# Mutating a minibinder against a lipocalin-like protein

The target is a lipocalin-like domain-containing protein from Antarcticibacterium.

Target sequence: MKKFFVLFLSIALFAACSSDDDENPDAADPILGTWVLVDASSPLDDEFCLEKESTLTFNADNTGSSTFYLTQANCTATSSTGNWTNRGNSLYTISVPVYGDLQGSVNFSGSNKFTFTFIGGVLTFEK

Starting binder sequence: GEYARIYVSASELDEKLLNELVAEIREAFEKAGESVELEVEKEGENRYSLKLKNDFYSPETLIELIFPIIKYFFKERGIKYTTEAEIVEEGENQ

Predicted complex (target, then binder):
Amino acid sequence: MKKFFVLFLSIALFAACSSDDDENPDAADPILGTWVLVDASSPLDDEFCLEKESTLTFNADNTGSSTFYLTQANCTATSSTGNWTNRGNSLYTISVPVYGDLQGSVNFSGSNKFTFTFIGGVLTFEK
Amino acid sequence: GEYARIYVSASELDEKLLNELVAEIREAFEKAGESVELEVEKEGENRYSLKLKNDFYSPETLIELIFPIIKYFFKERGIKYTTEAEIVEEGENQ
Repeated sequence: MKKFFVLFLSIALFAACSSDDDENPDAADPILGTWVLVDASSPLDDEFCLEKESTLTFNADNTGSSTFYLTQANCTATSSTGNWTNRGNSLYTISVPVYGDLQGSVNFSGSNKFTFTFIGGVLTFEK
Repeated sequence: GEYARIYVSASELDEKLLNELVAEIREAFEKAGESVELEVEKEGENRYSLKLKNDFYSPETLIELIFPIIKYFFKERGIKYTTEAEIVEEGENQ
């Protein structure tokens, strides 16, 4: 009878000791890194020089940078810096050249692709 | 606060065609899960203005986002048009 109670206490103590990683921050946001713009929905596709490599970078400190090639700039590079926020529920705020701060829904397709859906349309990014 | 006013002119632009344009603009906000304050005013024959305000976007950004929608709308229909925009302070000329 009394021998069974000792075994249960030992197991619980081992589980508690492994929780010291609880101060470890949440898993890194899957949006971190540098992404290439590969597609834009109509009418956005007329505003982007998709043959050029437009990029968007998300840093872990919530800073970001971008270089876009836009038709209004005759497909020359336009760069900006700004901030991004994961607002939860797949909603993000990003900062891009010319348009400034945008908000929209991010949908990941695996680890190497996401779409950003906002009032201007849908942008598709890949790593 | 500030808001955007976008002017649209085309010889084919009547109230019916304008309502179609406004519906496309409203749909863009609805698909994005966003609200918009949008008011239409007649400015003259074949000329209308849209007052636009959104809780997130600045007037400058709204103009940049809406101009392509207007461009595409008329381009699809083969209609020649002009647009202009201004940023207006509420309580300035009120």

All structures and outcomes here are computed, not measured, and real binding may differ.

## Trial 1: E34Q

The binder's loop residue Glu34 hydrogen-bonds to target Gln103 and lies against both it and Ile119. With glutamine here, predicted affinity falls sharply. Gln34 still touches Gln103, but the hydrogen bond disappears and the binder shifts, losing contacts with target Tyr99 and Glu47. This small chemical change seems to unsettle the whole placement.

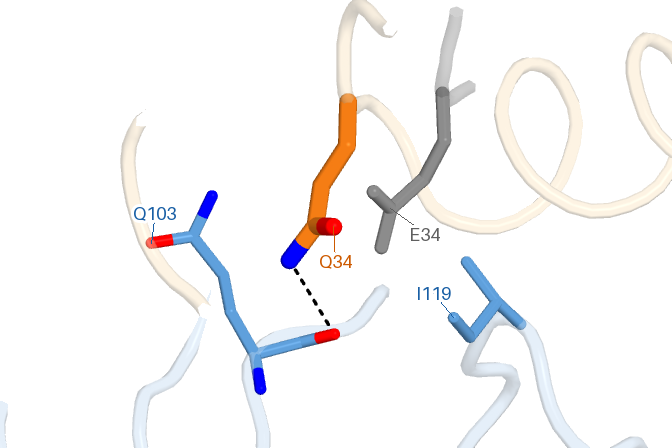
E34Q beside target Gln103 and Ile119, with the old side chain gray, the new one orange and target residues blue. The close-ups each come from a single predicted structure, whose polar contacts are dashed; some don't hold up in repeat predictions, and the text doesn't count them.

## Trial 2: T61Q/L65F

In the binder's second helix, Thr61 hydrogen-bonds to the backbone of target Tyr99, while Leu65 rests on Tyr99, Leu102, Phe118 and Ile119. The double mutant is a better predicted binder and becomes the parent sequence. Gln61 only grazes target Tyr99 and Asp101, and Phe65 trades Tyr99 for Gly120. The ring may fill this hydrophobic patch more completely, though this trial cannot separate the mutations.

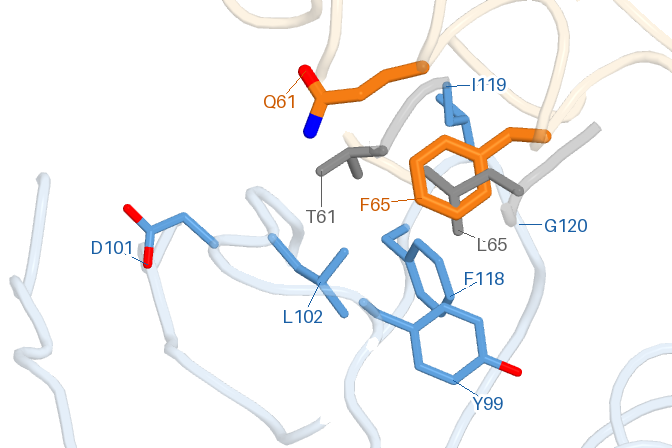
T61Q/L65F with target Tyr99, Asp101, Leu102, Phe118, Ile119 and Gly120.

## Trial 3: F29L/E34Q

Phe29, in the binder's first helix, leans on target Ile119, and Glu34 hydrogen-bonds to target Gln103. The calculation strongly disfavors this pair. Both interactions survive the mutations, so the contacts offer little explanation. E34Q is a suspect, having been costly alone.

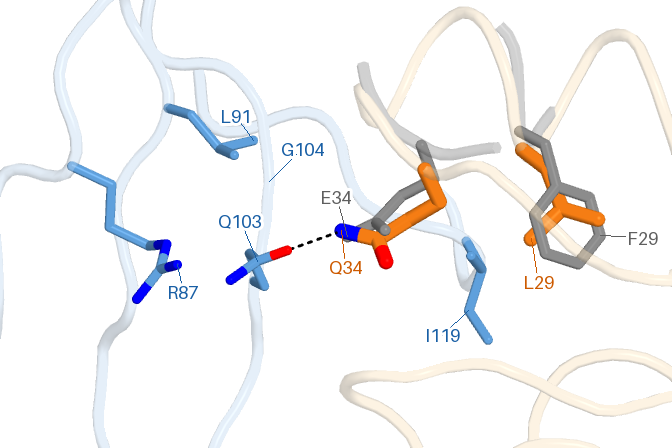
F29L/E34Q near target Arg87, Gln103 and Ile119.

## Trial 4: Y72H/Q94N

The binder's Tyr72, in the second helix, covers target Pro43, while its terminal Gln94 has no lasting contact. Predicted affinity is essentially unchanged, and the parent sequence stays. His72 also covers Pro43 and Asn94 remains free, suggesting that tyrosine offers nothing special here.

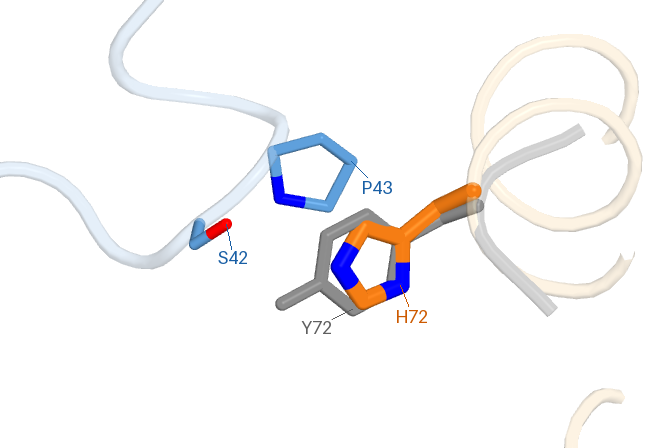
Y72H beside target Ser42 and Pro43.

## Trial 5: F56Q

From a binder loop, Phe56 spreads across target Thr93, Asp101, Leu102 and Gln103. Glutamine is computed to be highly unfavorable. It touches only Gln103, probably because a flexible polar chain cannot replace a broad ring lying against the target's strands.

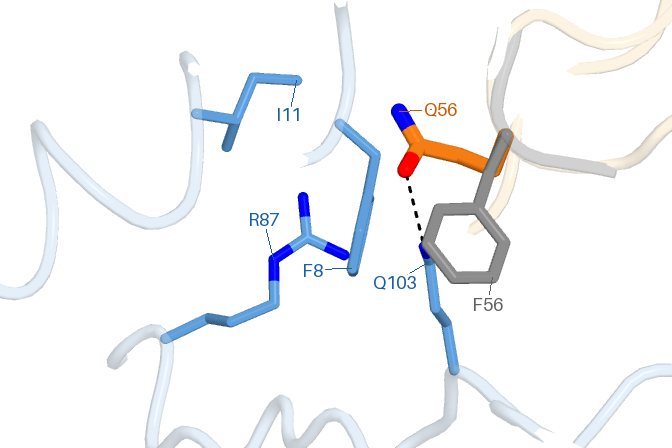
F56Q with target Arg87 and Gln103, the old binder overlaid on the new pose.

## Trial 6: E34F

The binder's Glu34, hydrogen-bonded to target Gln103, now becomes phenylalanine. The result is far inferior by the score. Phe34 touches Gln103 without the bond, and although new backbone hydrogen bonds form elsewhere, binder Phe56 loses target Thr93, Asp101 and Leu102. The bulky ring may displace that loop.

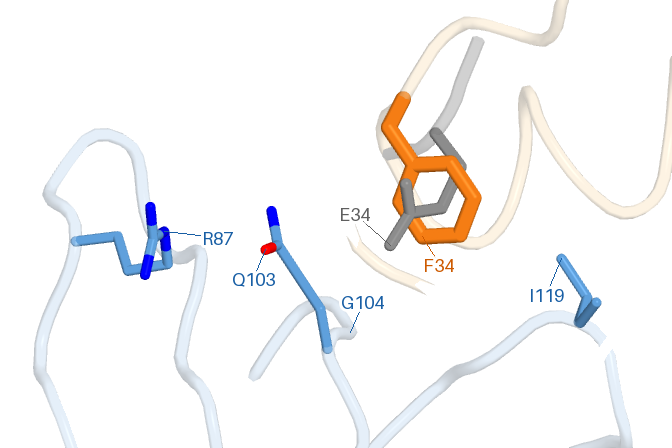
E34F among target Arg87, Gln103, Gly104 and Ile119.

## Trial 7: P68L

Pro68 sits within the binder's second helix and only brushes target Pro43. Leucine is favored by the calculation and joins the parent sequence. It lightly touches target Pro43, Leu44, Glu47 and Gly120, while binder Gln61 and Glu64 engage target Tyr99. Leucine reaches farther and restores the backbone NH that proline lacks, which may help seat the helix.

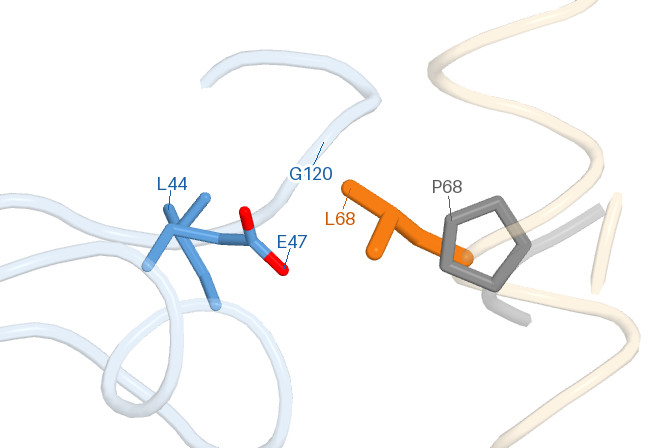
P68L facing target Leu44, Glu47 and Gly120.

## Trial 8: G1S/Y72G

The binder's Gly1 makes no persistent contact, and its Tyr72 lies on target Pro43. Predicted affinity rises, so both mutations are carried forward. Ser1 stays free and Gly72 scarcely reaches Pro43, but binder Leu68 settles against target Leu44, while Glu34 loses its hydrogen bond to target Gln103. Removing the ring may let the helix approach more closely, although neither mutation is tested alone.

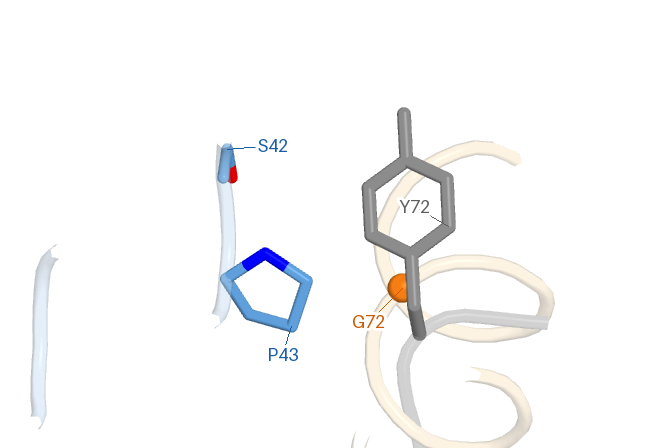
Y72G next to target Ser42 and Pro43.

## Trial 9: A32W/K71R

Ala32, in the binder's first helix, nestles against target Phe118; Lys71, in the second, touches target Pro43 and forms a salt bridge with Asp46. This variant is a much poorer predicted binder. Trp32 extends over target Gly104, Thr117, Phe118 and Ile119, and Arg71 moves the salt bridge to Glu47. Tryptophan may be too large despite its extra contacts, but either mutation could contribute.

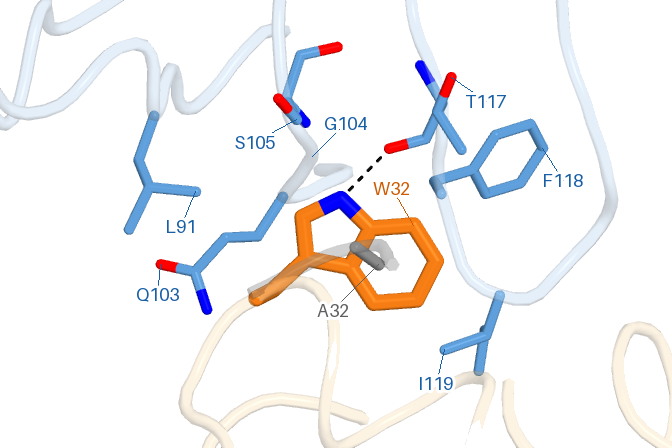
A32W against target Gly104, Thr117, Phe118 and Ile119.

## Trial 10: A28G/Y57W

The binder's Ala28 skims target Ile119. Its loop residue Tyr57 contacts target Leu102 and Ile119 and hydrogen-bonds to the Gln103 backbone. Together, the mutations are computed to be very unfavorable. Trp57 touches Gln103 and Ile119 but gives up Leu102 and the hydrogen bond. That loss is a plausible cause, and Gly28 may also loosen the first helix.

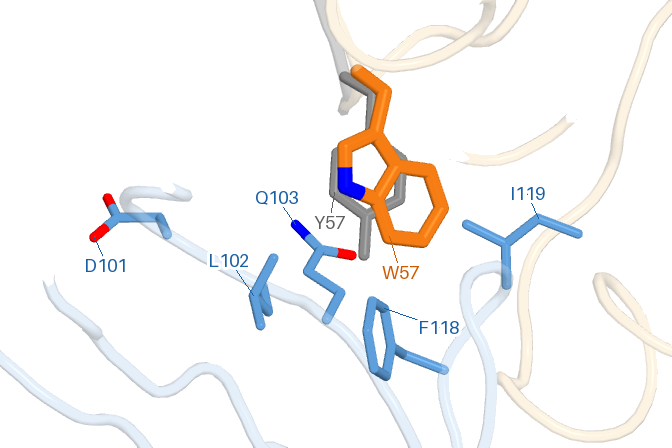
Y57W near target Leu102, Gln103 and Ile119.

## Trial 11: E34M/L62E

In the current parent sequence, Glu34 forms a salt bridge with target Arg87 and touches Gln103, while Leu62 just reaches target Ile119. The calculation finds little difference, and neither mutation is adopted. Met34 keeps Gln103 without the salt bridge, and Glu62 has no stable contact. Charge at position 34 therefore seems dispensable in this setting, which leaves glutamine's earlier cost only partly explained.

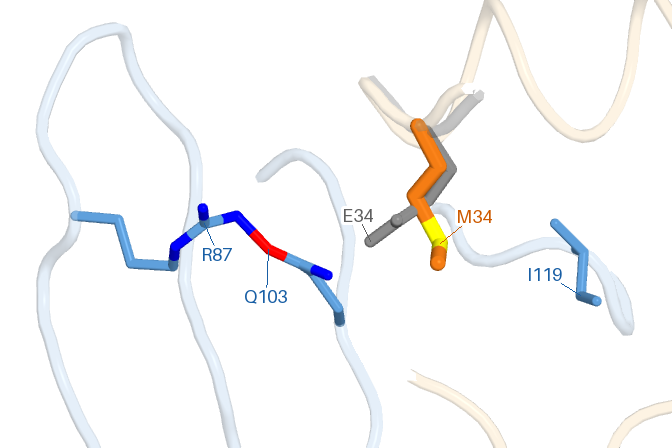
E34M with target Arg87, Gln103 and Ile119.

## Trial 12: A32E/L62F

The binder's Ala32 rests on target Phe118, and its Leu62 lies at the fringe of target Ile119. Predicted affinity falls steeply. Glu32 hydrogen-bonds to target Ser105 and touches Thr117 and Phe118, while Phe62 makes no lasting contact. Binder Glu34 and Phe56 both lose contacts, hinting that the longer residue at 32 disturbs its surroundings, though L62F may share the blame.

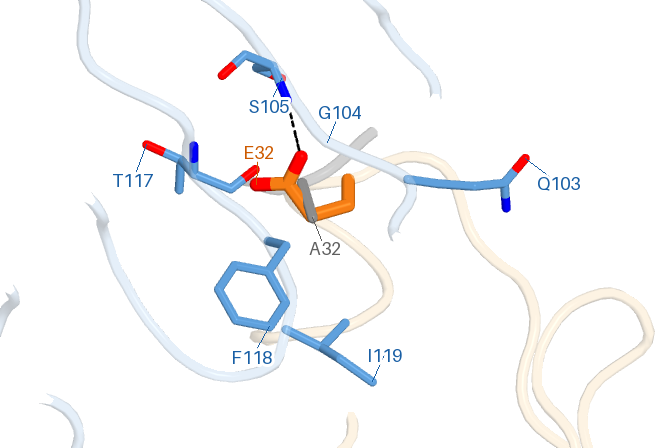
A32E beside target Ser105, Thr117 and Phe118.

## Trial 13: L68D

The binder's Leu68 lies against target Leu44 and Glu47. Aspartate makes a poorer predicted binder. It contacts Pro43 instead, and binder Gln61 and Glu64 lose their hold around target Tyr99. A carboxylate probably suits neither the nonpolar Leu44 nor the acidic Glu47.

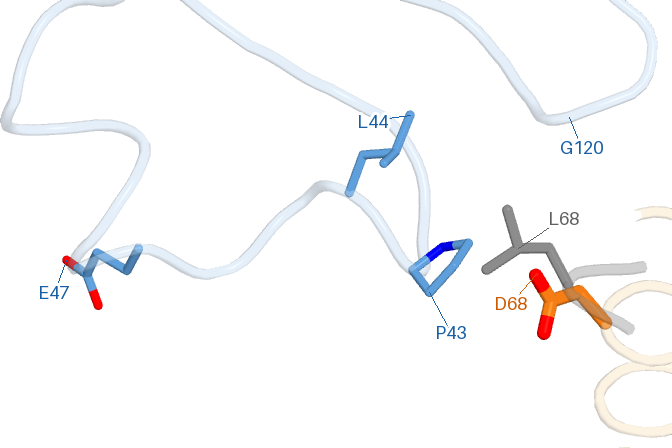
L68D near target Pro43, Leu44 and Glu47.

## Trial 14: F65L

The binder's Phe65 now spans target Tyr99, Leu102, Phe118, Ile119 and Gly120. Restoring leucine is disfavored by the calculation. Leu65 misses Gly120, and binder Glu64 and Leu68 lose target Tyr99 and Glu47, respectively. This single reversal supports the idea that the ring fills the patch better.

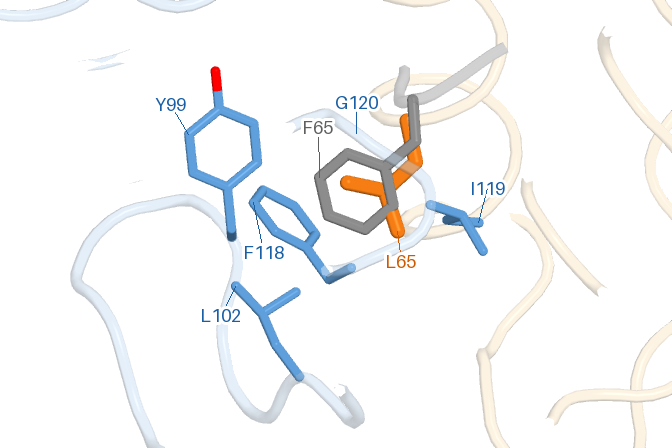
F65L over target Tyr99, Leu102, Phe118, Ile119 and Gly120.

## Trial 15: E64L/F65L

The binder's Glu64 leans on target Tyr99, next to Phe65 on the hydrophobic patch. Making both leucine is inferior by the score. Leu64 merely grazes target Val98, and Leu65 reaches neither Tyr99 nor Gly120. Extra hydrophobicity next door apparently cannot replace the ring.

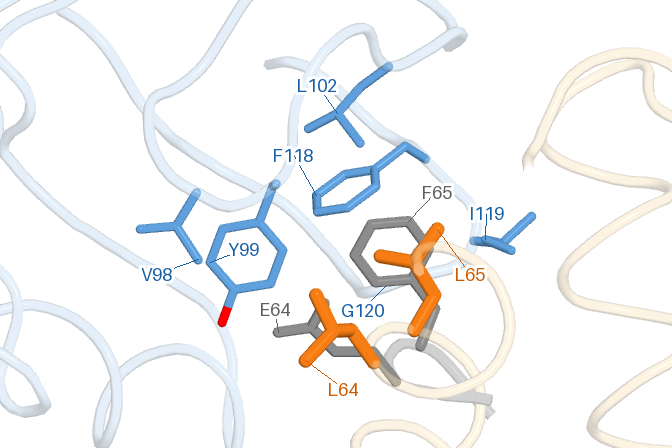
E64L/F65L with target Val98, Tyr99, Leu102, Phe118 and Ile119.

## Trial 16: F65L/L68I

Binder Phe65 covers the patch around target Phe118, and Leu68 meets target Leu44 and Glu47. With these mutations, predicted affinity falls. Leu65 loses Tyr99 and Gly120, while Ile68 contacts Leu44 and Tyr99. Since F65L is unfavorable alone, the effect of isoleucine remains uncertain.

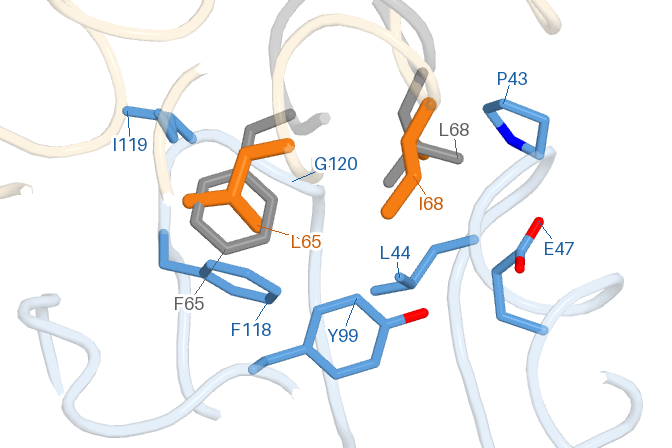
F65L/L68I with target Leu44, Glu47, Tyr99, Phe118 and Ile119.

## Trial 17: A32I

The binder's Ala32, against target Phe118, becomes isoleucine with no accompanying mutation. The calculation disfavors it heavily. Ile32 adds target Gly104 and Ile119, but binder Leu68 loses target Glu47. As tryptophan and glutamate also appear in much poorer predicted binders, this position probably has room only for a small side chain.

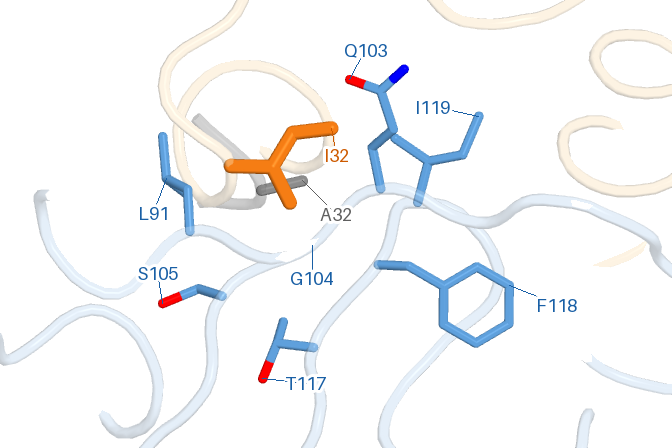
A32I with target Gly104, Phe118 and Ile119, the old binder overlaid on the new pose.

## The best design

The best design comes from trial 8 and carries G1S/T61Q/L65F/P68L/Y72G. It is a far better predicted binder than the starting sequence, and its interface is modelled with confidence.

Final binder sequence: SEYARIYVSASELDEKLLNELVAEIREAFEKAGESVELEVEKEGENRYSLKLKNDFYSPEQLIEFIFLIIKGFFKERGIKYTTEAEIVEEGENQ

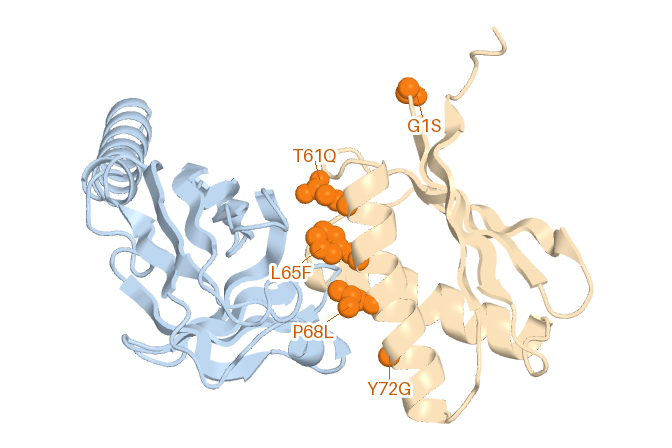
The final complex, with the target pale blue, the binder pale orange and the side chains that differ from the start as orange spheres.

## What this target wants

The predictions favor a binder that covers the target's hydrophobic patch of Tyr99, Leu102, Phe118 and Ile119. Phenylalanine at binder position 65 does this better than leucine. In the binder's loop, Phe56 lies across the target's strands, and Tyr57 appears to contribute both nonpolar contact and a hydrogen bond to the Gln103 backbone.

Around this core, the calculations prefer a small alanine at binder position 32 and leucine at 68, facing target Leu44. Position 34 is selective: glutamate works in the models, and methionine is tolerated alongside L62E. Position 72 needs no ring. Binder Gln61 hydrogen-bonds to the backbone of target Tyr99 and Asp101, and Lys71 pairs with target Asp46, though neither is tested alone.

The predictions argue against bulk at binder position 32, glutamine or phenylalanine at 34, glutamine at 56, and proline or aspartate at 68. Added contacts are not enough when a mutation disturbs the fit elsewhere.